Engineer: The target is a heme-binding protein from Rhodobacterales: MQFEIAKALGEAALSQADQHQLPPLAIVILDAGGLIKFAATQDGAGSLRHPIALAKANAAIGMGMSTRQLYALFEQGVLPDRFATSISTVSTQGFAPQPGGELTRKAGVTLGSIGISGASSDQDEAVAIESLRNLGLAS

The starting nanobody, numbered sequentially along the chain, is: EVQLVESGGGLVQPGGSLRLSCAASGGTFDTNNAGWFRQAPGKEREFVAAIFWGIGYRAYADSVKGRFTISADNSKNTAYLQMNSLKPEDTAVYYCAKFGSEYPFDWGQGTLVTVSS

Folding the sequences together gives this model.
Amino acid sequence: MQFEIAKALGEAALSQADQHQLPPLAIVILDAGGLIKFAATQDGAGSLRHPIALAKANAAIGMGMSTRQLYALFEQGVLPDRFATSISTVSTQGFAPQPGGELTRKAGVTLGSIGISGASSDQDEAVAIESLRNLGLAS
Amino acid sequence: EVQLVESGGGLVQPGGSLRLSCAASGGTFDTNNAGWFRQAPGKEREFVAAIFWGIGYRAYADSVKGRFTISADNSKNTAYLQMNSLKPEDTAVYYCAKFGSEYPFDWGQGTLVTVSS
């Protein structure tokens, strides 16, 4: 993930949030190695929005899937709850298997991830997906 | 788009073995996260096995532990389910799913496994 791509994606997500009049969001974009390339927190967001956005982005890149798909794996009993708590104990970036974390992909190559927190998980996910599509970074 | 094709099903006697394959085509992936599910007549689809290749993690339903083994060959974009010591209770249509694509799960069309004398 190059910085200029991460910046454009973060700005697209902020624009989507404004267009849909969402509550204040936190946005975190990671590269393929899990390093933060872009982070933003809108005015009025609570103190947990950034940590949750980071944890969603980390879960997506670490597991190689959207956090929606990851959430379904926990619901179906494929992954036990202790799997998430074990990762959360050892990961400094957290692990949040809740919708709103998405892979950034171009031509089938994963460049990194985006995590969003601040609205409902469905709305966080919609912002991520639409922003990725607008930049040609959807899977 | 990604298309999944299961193969390797058939009729087998109790105690026998089969190997199922799940090939992906029509798309590009950089992850190898796959699973197998099954559906017996009149039952809901149930989890069988999953592989998360990038983190070295494999999961199995309790009913198949020690008998089934999931694996993947990334060079062929294919996941496998080795089924040993088959029982009549294993009779079902077996579906593969690939993870790491868009939600919901990408499902194949299934392959029938019948375990009967």

Analyst: All structures here, and the effect of each sequence change, are computed rather than measured.

Engineer: What's the binding outcome of A50->G with F52->G?

Analyst: A large predicted reduction. In CDR2, A50 only grazes the target's V78, but F52 rests against its M63, M65, L73, V78 and L79. With both glycines, no reliable pose emerges. Stripping the ring from that hydrophobic patch is the likelier cause, though the replacements come together.

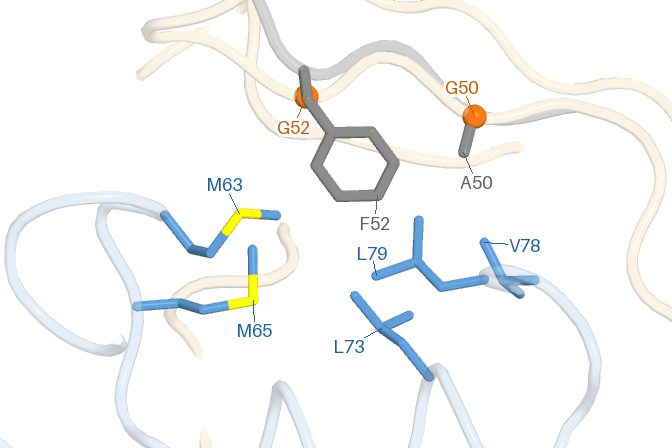
F52->G and A50->G laid onto the earlier pose, with old side chains gray, new ones orange and target M63, M65, L73, V78 and L79 blue. Here and below, any dashes link polar atoms that lie close in one sampled model; the text counts only contacts that most of the models share.

Engineer: Is the S101->A version a better binder than the current lead?

Analyst: No, they're predicted to be on par, so the starting design stays. S101 in CDR3 brushes the target's Q69 and S139, while alanine makes a backbone hydrogen bond to its S66. The serine hydroxyl seems dispensable.

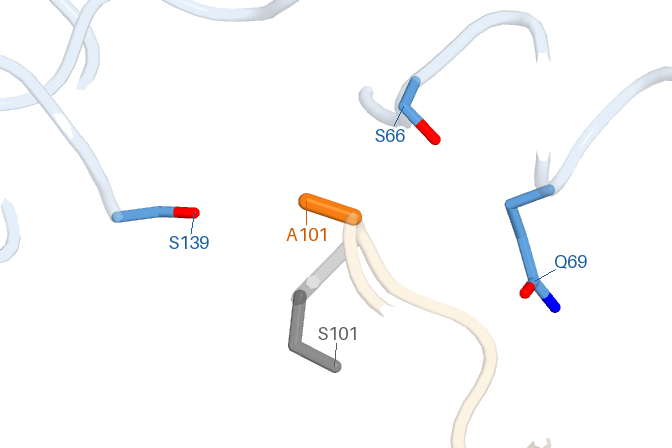
S101->A near target S66, Q69 and S139.

Engineer: Could F52->D with S101->G weaken the interaction?

Analyst: Yes, the prediction is much weaker binding, with no dependable pose. Aspartate puts a charge where F52 meets the target's methionines and leucines, which is probably costly. Glycine at 101 may also loosen CDR3.

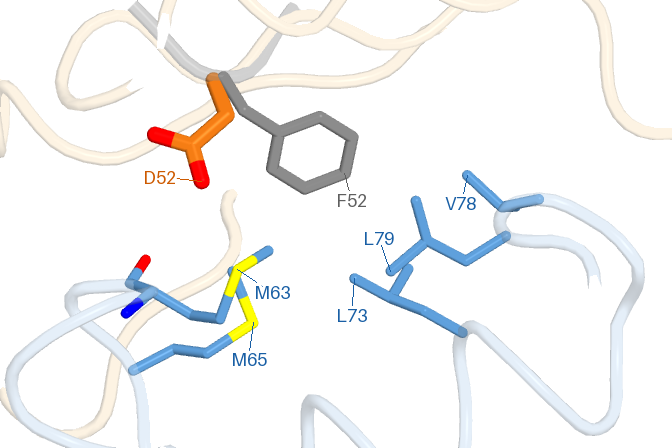
F52->D laid onto the earlier pose, with target M63, M65, L73, V78 and L79.

Engineer: What would you expect F105->Y to do to binding strength?

Analyst: Probably strengthen it, and this becomes the current lead. F105 in CDR3 lies against the target's Q69, A72, L73 and Q76; tyrosine touches Q69, L73 and Q76 only lightly. The binder's Y103 gains packing on target Q69, while its N33 loses packing on target M65. A hydroxyl may suit the neighboring glutamines, but the contacts don't explain the gain.

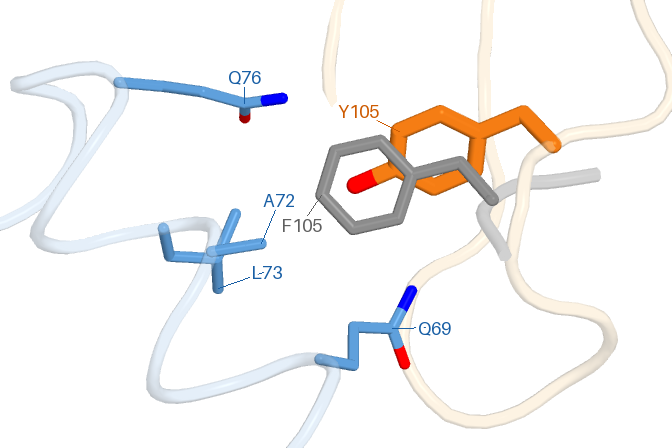
F105->Y beside target Q69, A72, L73 and Q76.

Engineer: What comes of Y57->W with S101->A?

Analyst: A predicted reduction. Y57 in CDR2 sits against the target's L79 and F83, whereas tryptophan keeps F83 but trades L79 for P80. Alanine at 101 still grazes target Q69 and was neutral earlier, so I suspect the larger ring fits less well.

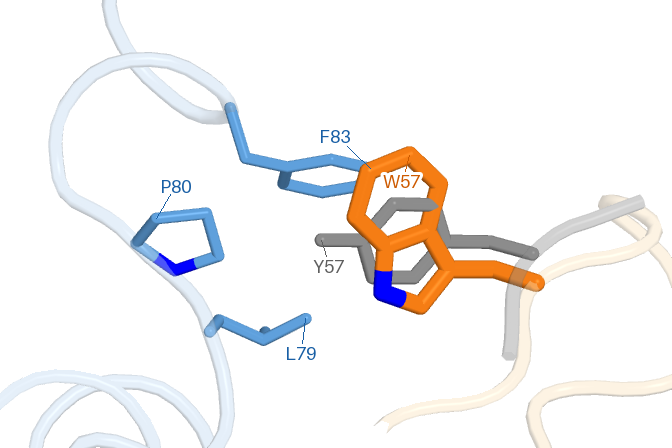
Y57->W with target L79, P80 and F83.

Engineer: Does Y57->K alone make a better binder than the current lead?

Analyst: No, a far poorer one in the prediction, with no convincing pose. A flexible, charged lysine presumably cannot replace the flat ring that covers the target's L79 and F83.

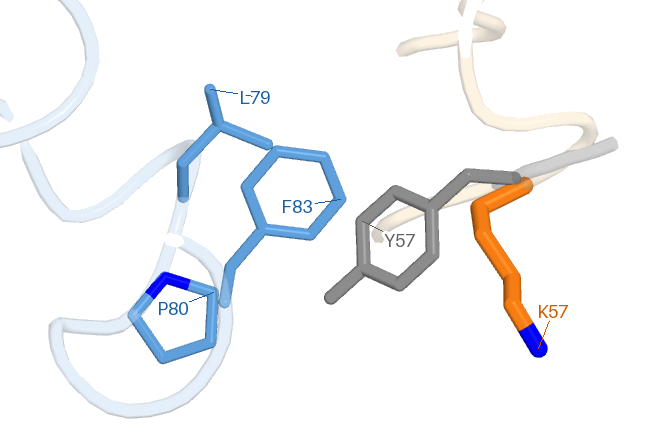
Y57->K laid onto the earlier pose, with target L79, P80 and F83.

Engineer: Could N32->V with P104->L weaken binding?

Analyst: Unlikely; it is predicted to strengthen it, and both carry forward. Position 32 in CDR1 has no stable target contact either way. Neither does P104 in CDR3, but leucine reaches the target's Q69, A72 and L73, a plausible source of the gain.

Other contacts shift too. The binder's T28 packs against target R105, and its D30 forms a salt bridge to R105 and a hydrogen bond to T110. Its G100 loses backbone hydrogen bonds to target Q69 and R105, and its Y103 leaves target R68.

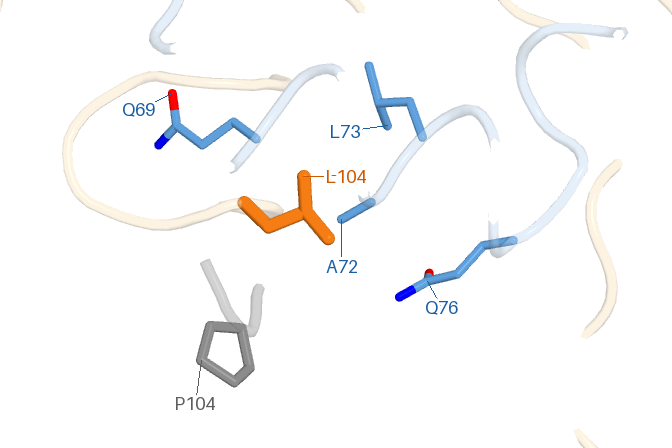
P104->L, with the old binder laid onto the new pose, beside target Q69, A72, L73 and Q76.

Engineer: What do you expect from Y103->H with Y105->S?

Analyst: Probably much weaker binding, as no reliable pose is found. In the current lead, Y103 just brushes target Q69, while Y105 packs against target L73 and Q76 and hydrogen-bonds to Q76. Serine keeps a hydroxyl but lacks the ring's reach and surface, so I suspect it more than the histidine.

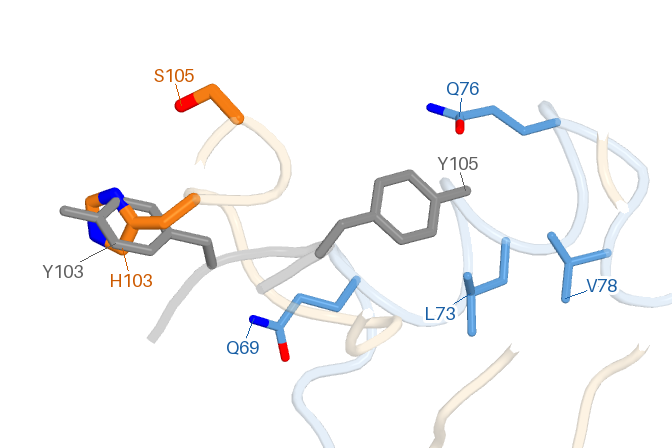
Y105->S and Y103->H laid onto the earlier pose, with target Q69, L73, Q76 and V78.

Engineer: What's the outcome of N33->G with Y105->F?

Analyst: A reduction in predicted binding. N33 in CDR1 hydrogen-bonds to the backbone of target M63 and rests on M65; glycine does neither. Phenylalanine keeps the packing on target L73 and Q76 but cannot hydrogen-bond to Q76. The binder's V32 gains contact with target G64, but its T28 and D30 lose their hold on target R105 and T110. Either replacement could contribute.

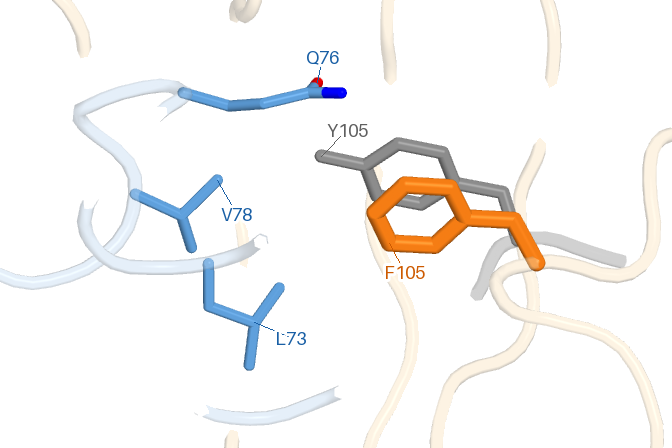
Y105->F with target L73, Q76 and V78.

Engineer: Is the version with Y57->W and F99->W better than the current lead?

Analyst: No, it's predicted to be far poorer, without a trustworthy pose. Y57 now covers the target's L79, P80 and F83, and F99 in CDR3 meets its L73 and V78. Enlarging both rings may crowd surfaces that already fit closely.

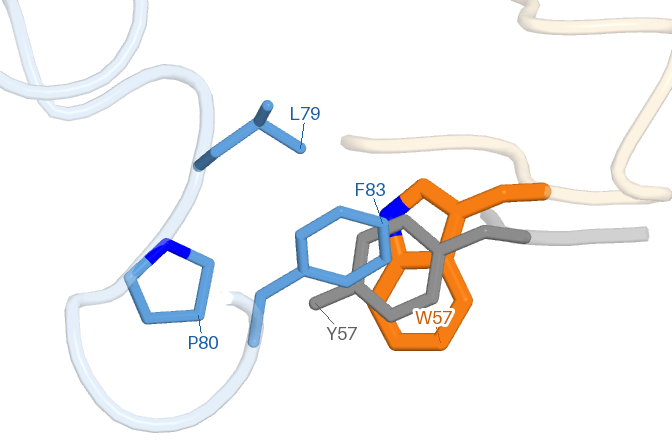
Y57->W near target L79, P80 and F83.

Engineer: Could Y57->F with A59->V weaken the interaction?

Analyst: Yes, the predicted loss is large. Yet phenylalanine keeps the packing on target L79, P80 and F83, and valine at 59 in CDR2 grazes target V78, as alanine does, plus P80. The binder's T28 loses contact with target R105. The missing hydroxyl or added bulk may matter, but these contacts don't account for such a drop.

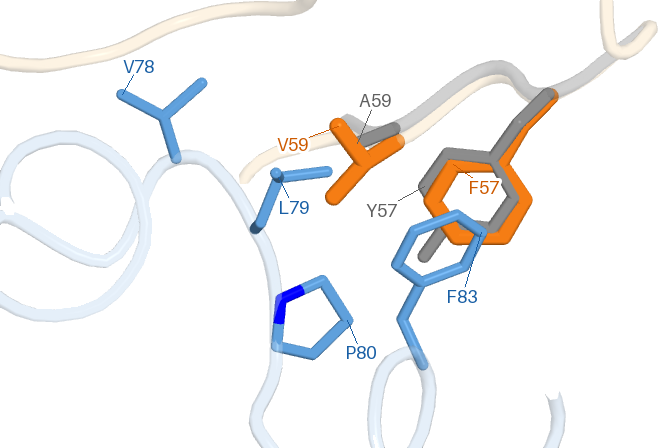
Y57->F and A59->V with target V78, L79, P80 and F83.

Engineer: What should F99->M with Y103->R do to binding?

Analyst: Probably strengthen it, and the pair joins the current lead. F99 packs on target L73 and V78, whereas methionine lightly touches M65 and L73. Arginine at 103 grazes target Q69, like tyrosine. The binder's framework F37 gains packing on target V78, while its T28, F52 and Y57 lose contact with target R105, V78 and P80, respectively. A flexible methionine might settle more easily, but the contacts offer no clear explanation.

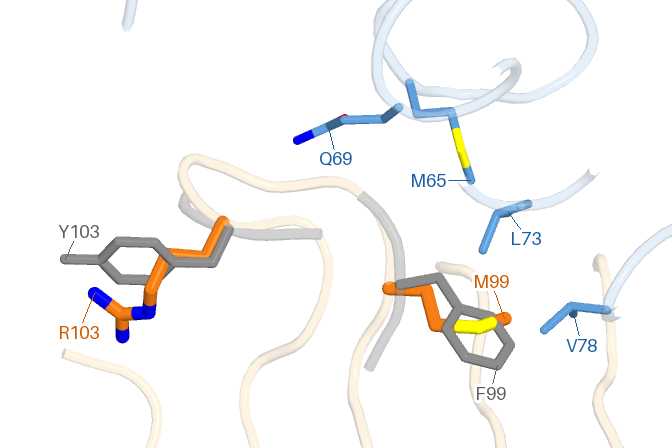
F99->M and Y103->R with target M65, Q69, L73 and V78.

Engineer: What's the binding outcome of G54->L with I55->V?

Analyst: A predicted improvement, so both are kept. In CDR2, G54 hardly reaches target G62, while leucine packs against it. Valine preserves isoleucine's contacts with target M63 and F83. The binder's Y57 regains target P80, and its F37 leaves target V78. A target glycine leaves backbone exposed for leucine to cover, which may help, though neither replacement is tested alone.

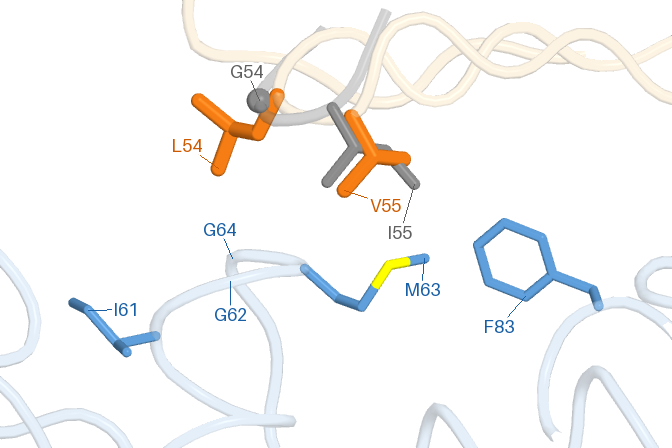
I55->V and G54->L with target I61, G62, M63, G64 and F83.

Engineer: Does F52->V with L54->K bind better than the current lead?

Analyst: No, it's predicted to bind far worse, and the pose shifts. F52 spans target M63, L73, V78 and L79, while valine packs only on M65. Lysine gives up leucine's packing on target G62, instead hydrogen-bonding to the I61 backbone and resting on M63.

The binder's N33, A59 and M99 gain contacts, but its Y57 loses target P80 and its S101 loses a backbone hydrogen bond to target Q69. Valine is probably too small to fill the ring's place.

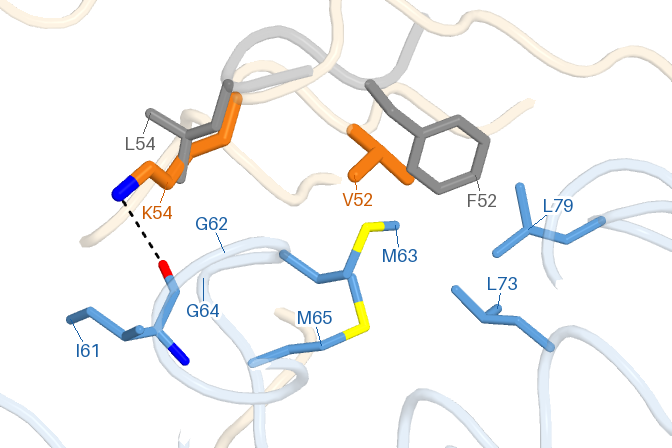
F52->V and L54->K with target I61, G62, M63, G64, M65, L73 and L79.

Engineer: Could G100->S with E102->R weaken binding?

Analyst: Yes, it likely does in the model. In CDR3, G100 skims target G64, M65 and Q69, and E102 skims Q69. Serine makes a backbone hydrogen bond to Q69, and arginine bonds to the backbone of target S139. Further hydrogen bonds appear, but the binder's L104 comes off target L73. That packing may be worth more than the new polar contacts.

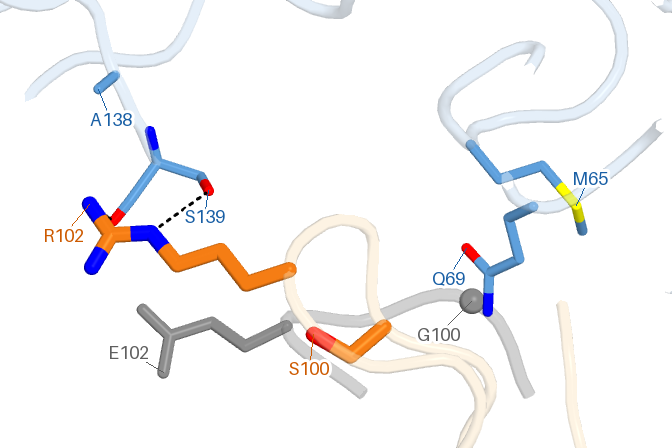
E102->R and G100->S with target M65, Q69, A138 and S139.

Engineer: What would you expect of T31->I with A34->M?

Analyst: Probably no change in binding, so the current lead stands. Neither CDR1 position holds a lasting target contact before or after, so the added hydrophobic bulk seems to have nothing to engage.

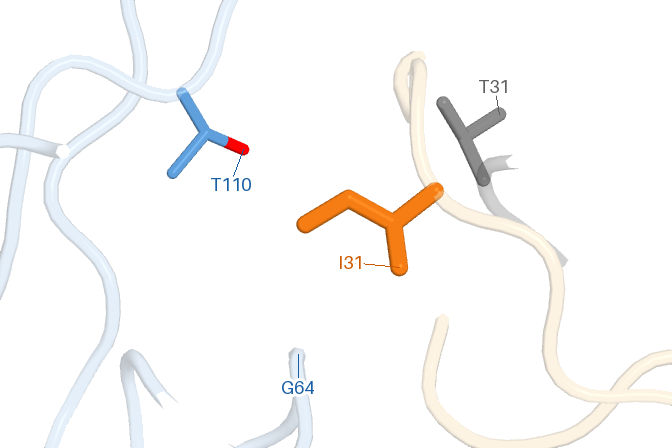
T31->I near target G64 and T110.

Engineer: What's the outcome of D30->E with G100->S?

Analyst: A large predicted reduction. D30 in CDR1 has no stable contact in the current lead, and glutamate only brushes target V109 and T110. Serine grazes target Q69 without glycine's light contacts to G64 and M65. A backbone hydrogen bond to target Q69 passes from the binder's S101 to its L104, which again loses target L73. Both variants with this serine share that loss, suggesting the loop needs glycine, though neither isolates it.

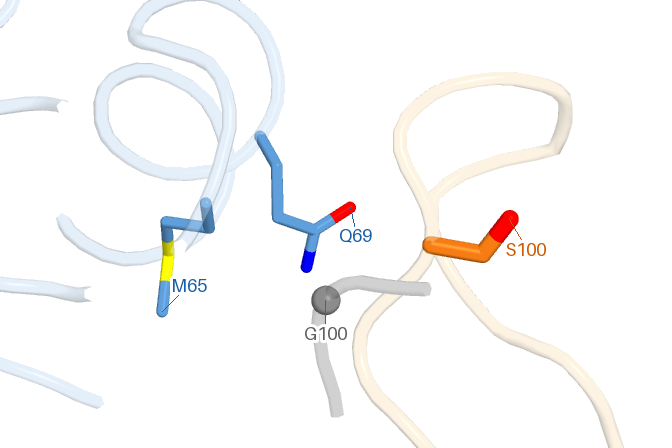
G100->S beside target M65 and Q69.

Engineer: Which design is best overall?

Analyst: The one carrying N32->V, G54->L, I55->V, F99->M, Y103->R, P104->L and F105->Y. It has a confidently modelled interface and is predicted to bind far better than the start: EVQLVESGGGLVQPGGSLRLSCAASGGTFDTVNAGWFRQAPGKEREFVAAIFWLVGYRAYADSVKGRFTISADNSKNTAYLQMNSLKPEDTAVYYCAKMGSERLYDWGQGTLVTVSS

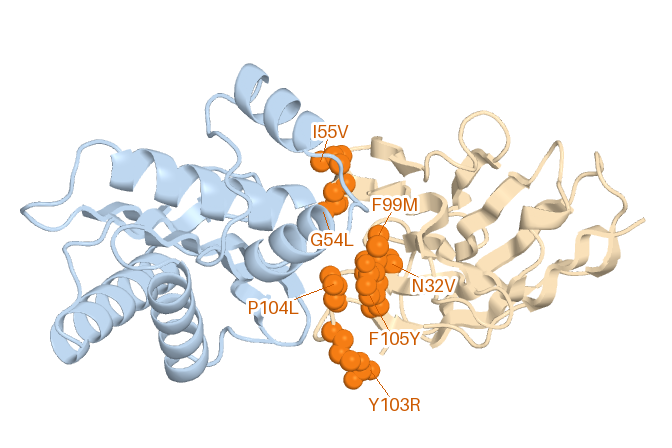
The final complex, target pale blue and binder pale orange, with side chains that differ from the start as orange spheres.

Engineer: What does this target want from a binder?

Analyst: The predictions favor hydrophobic coverage of the target's M63, L73, V78, L79, P80 and F83. In the binder, that means phenylalanine at 52 and tyrosine at 57, supported by framework F47 on target V78 and aliphatic side chains at 54 and 55. CDR3 does best with methionine at 99, leucine at 104 and tyrosine at 105 around target L73. Hydrogen bonds run from binder N33 to the target's M63 backbone, from the binder's S101 backbone to target Q69, and from binder Y105 to target Q76.

The predictions disfavor small or charged residues at binder position 52, lysine or tryptophan at 57, and serine at 100 or 105, although most of that evidence comes from paired replacements. Extra hydrogen bonds don't appear to repay lost packing, and added bulk at 31 and 34 brings no predicted benefit.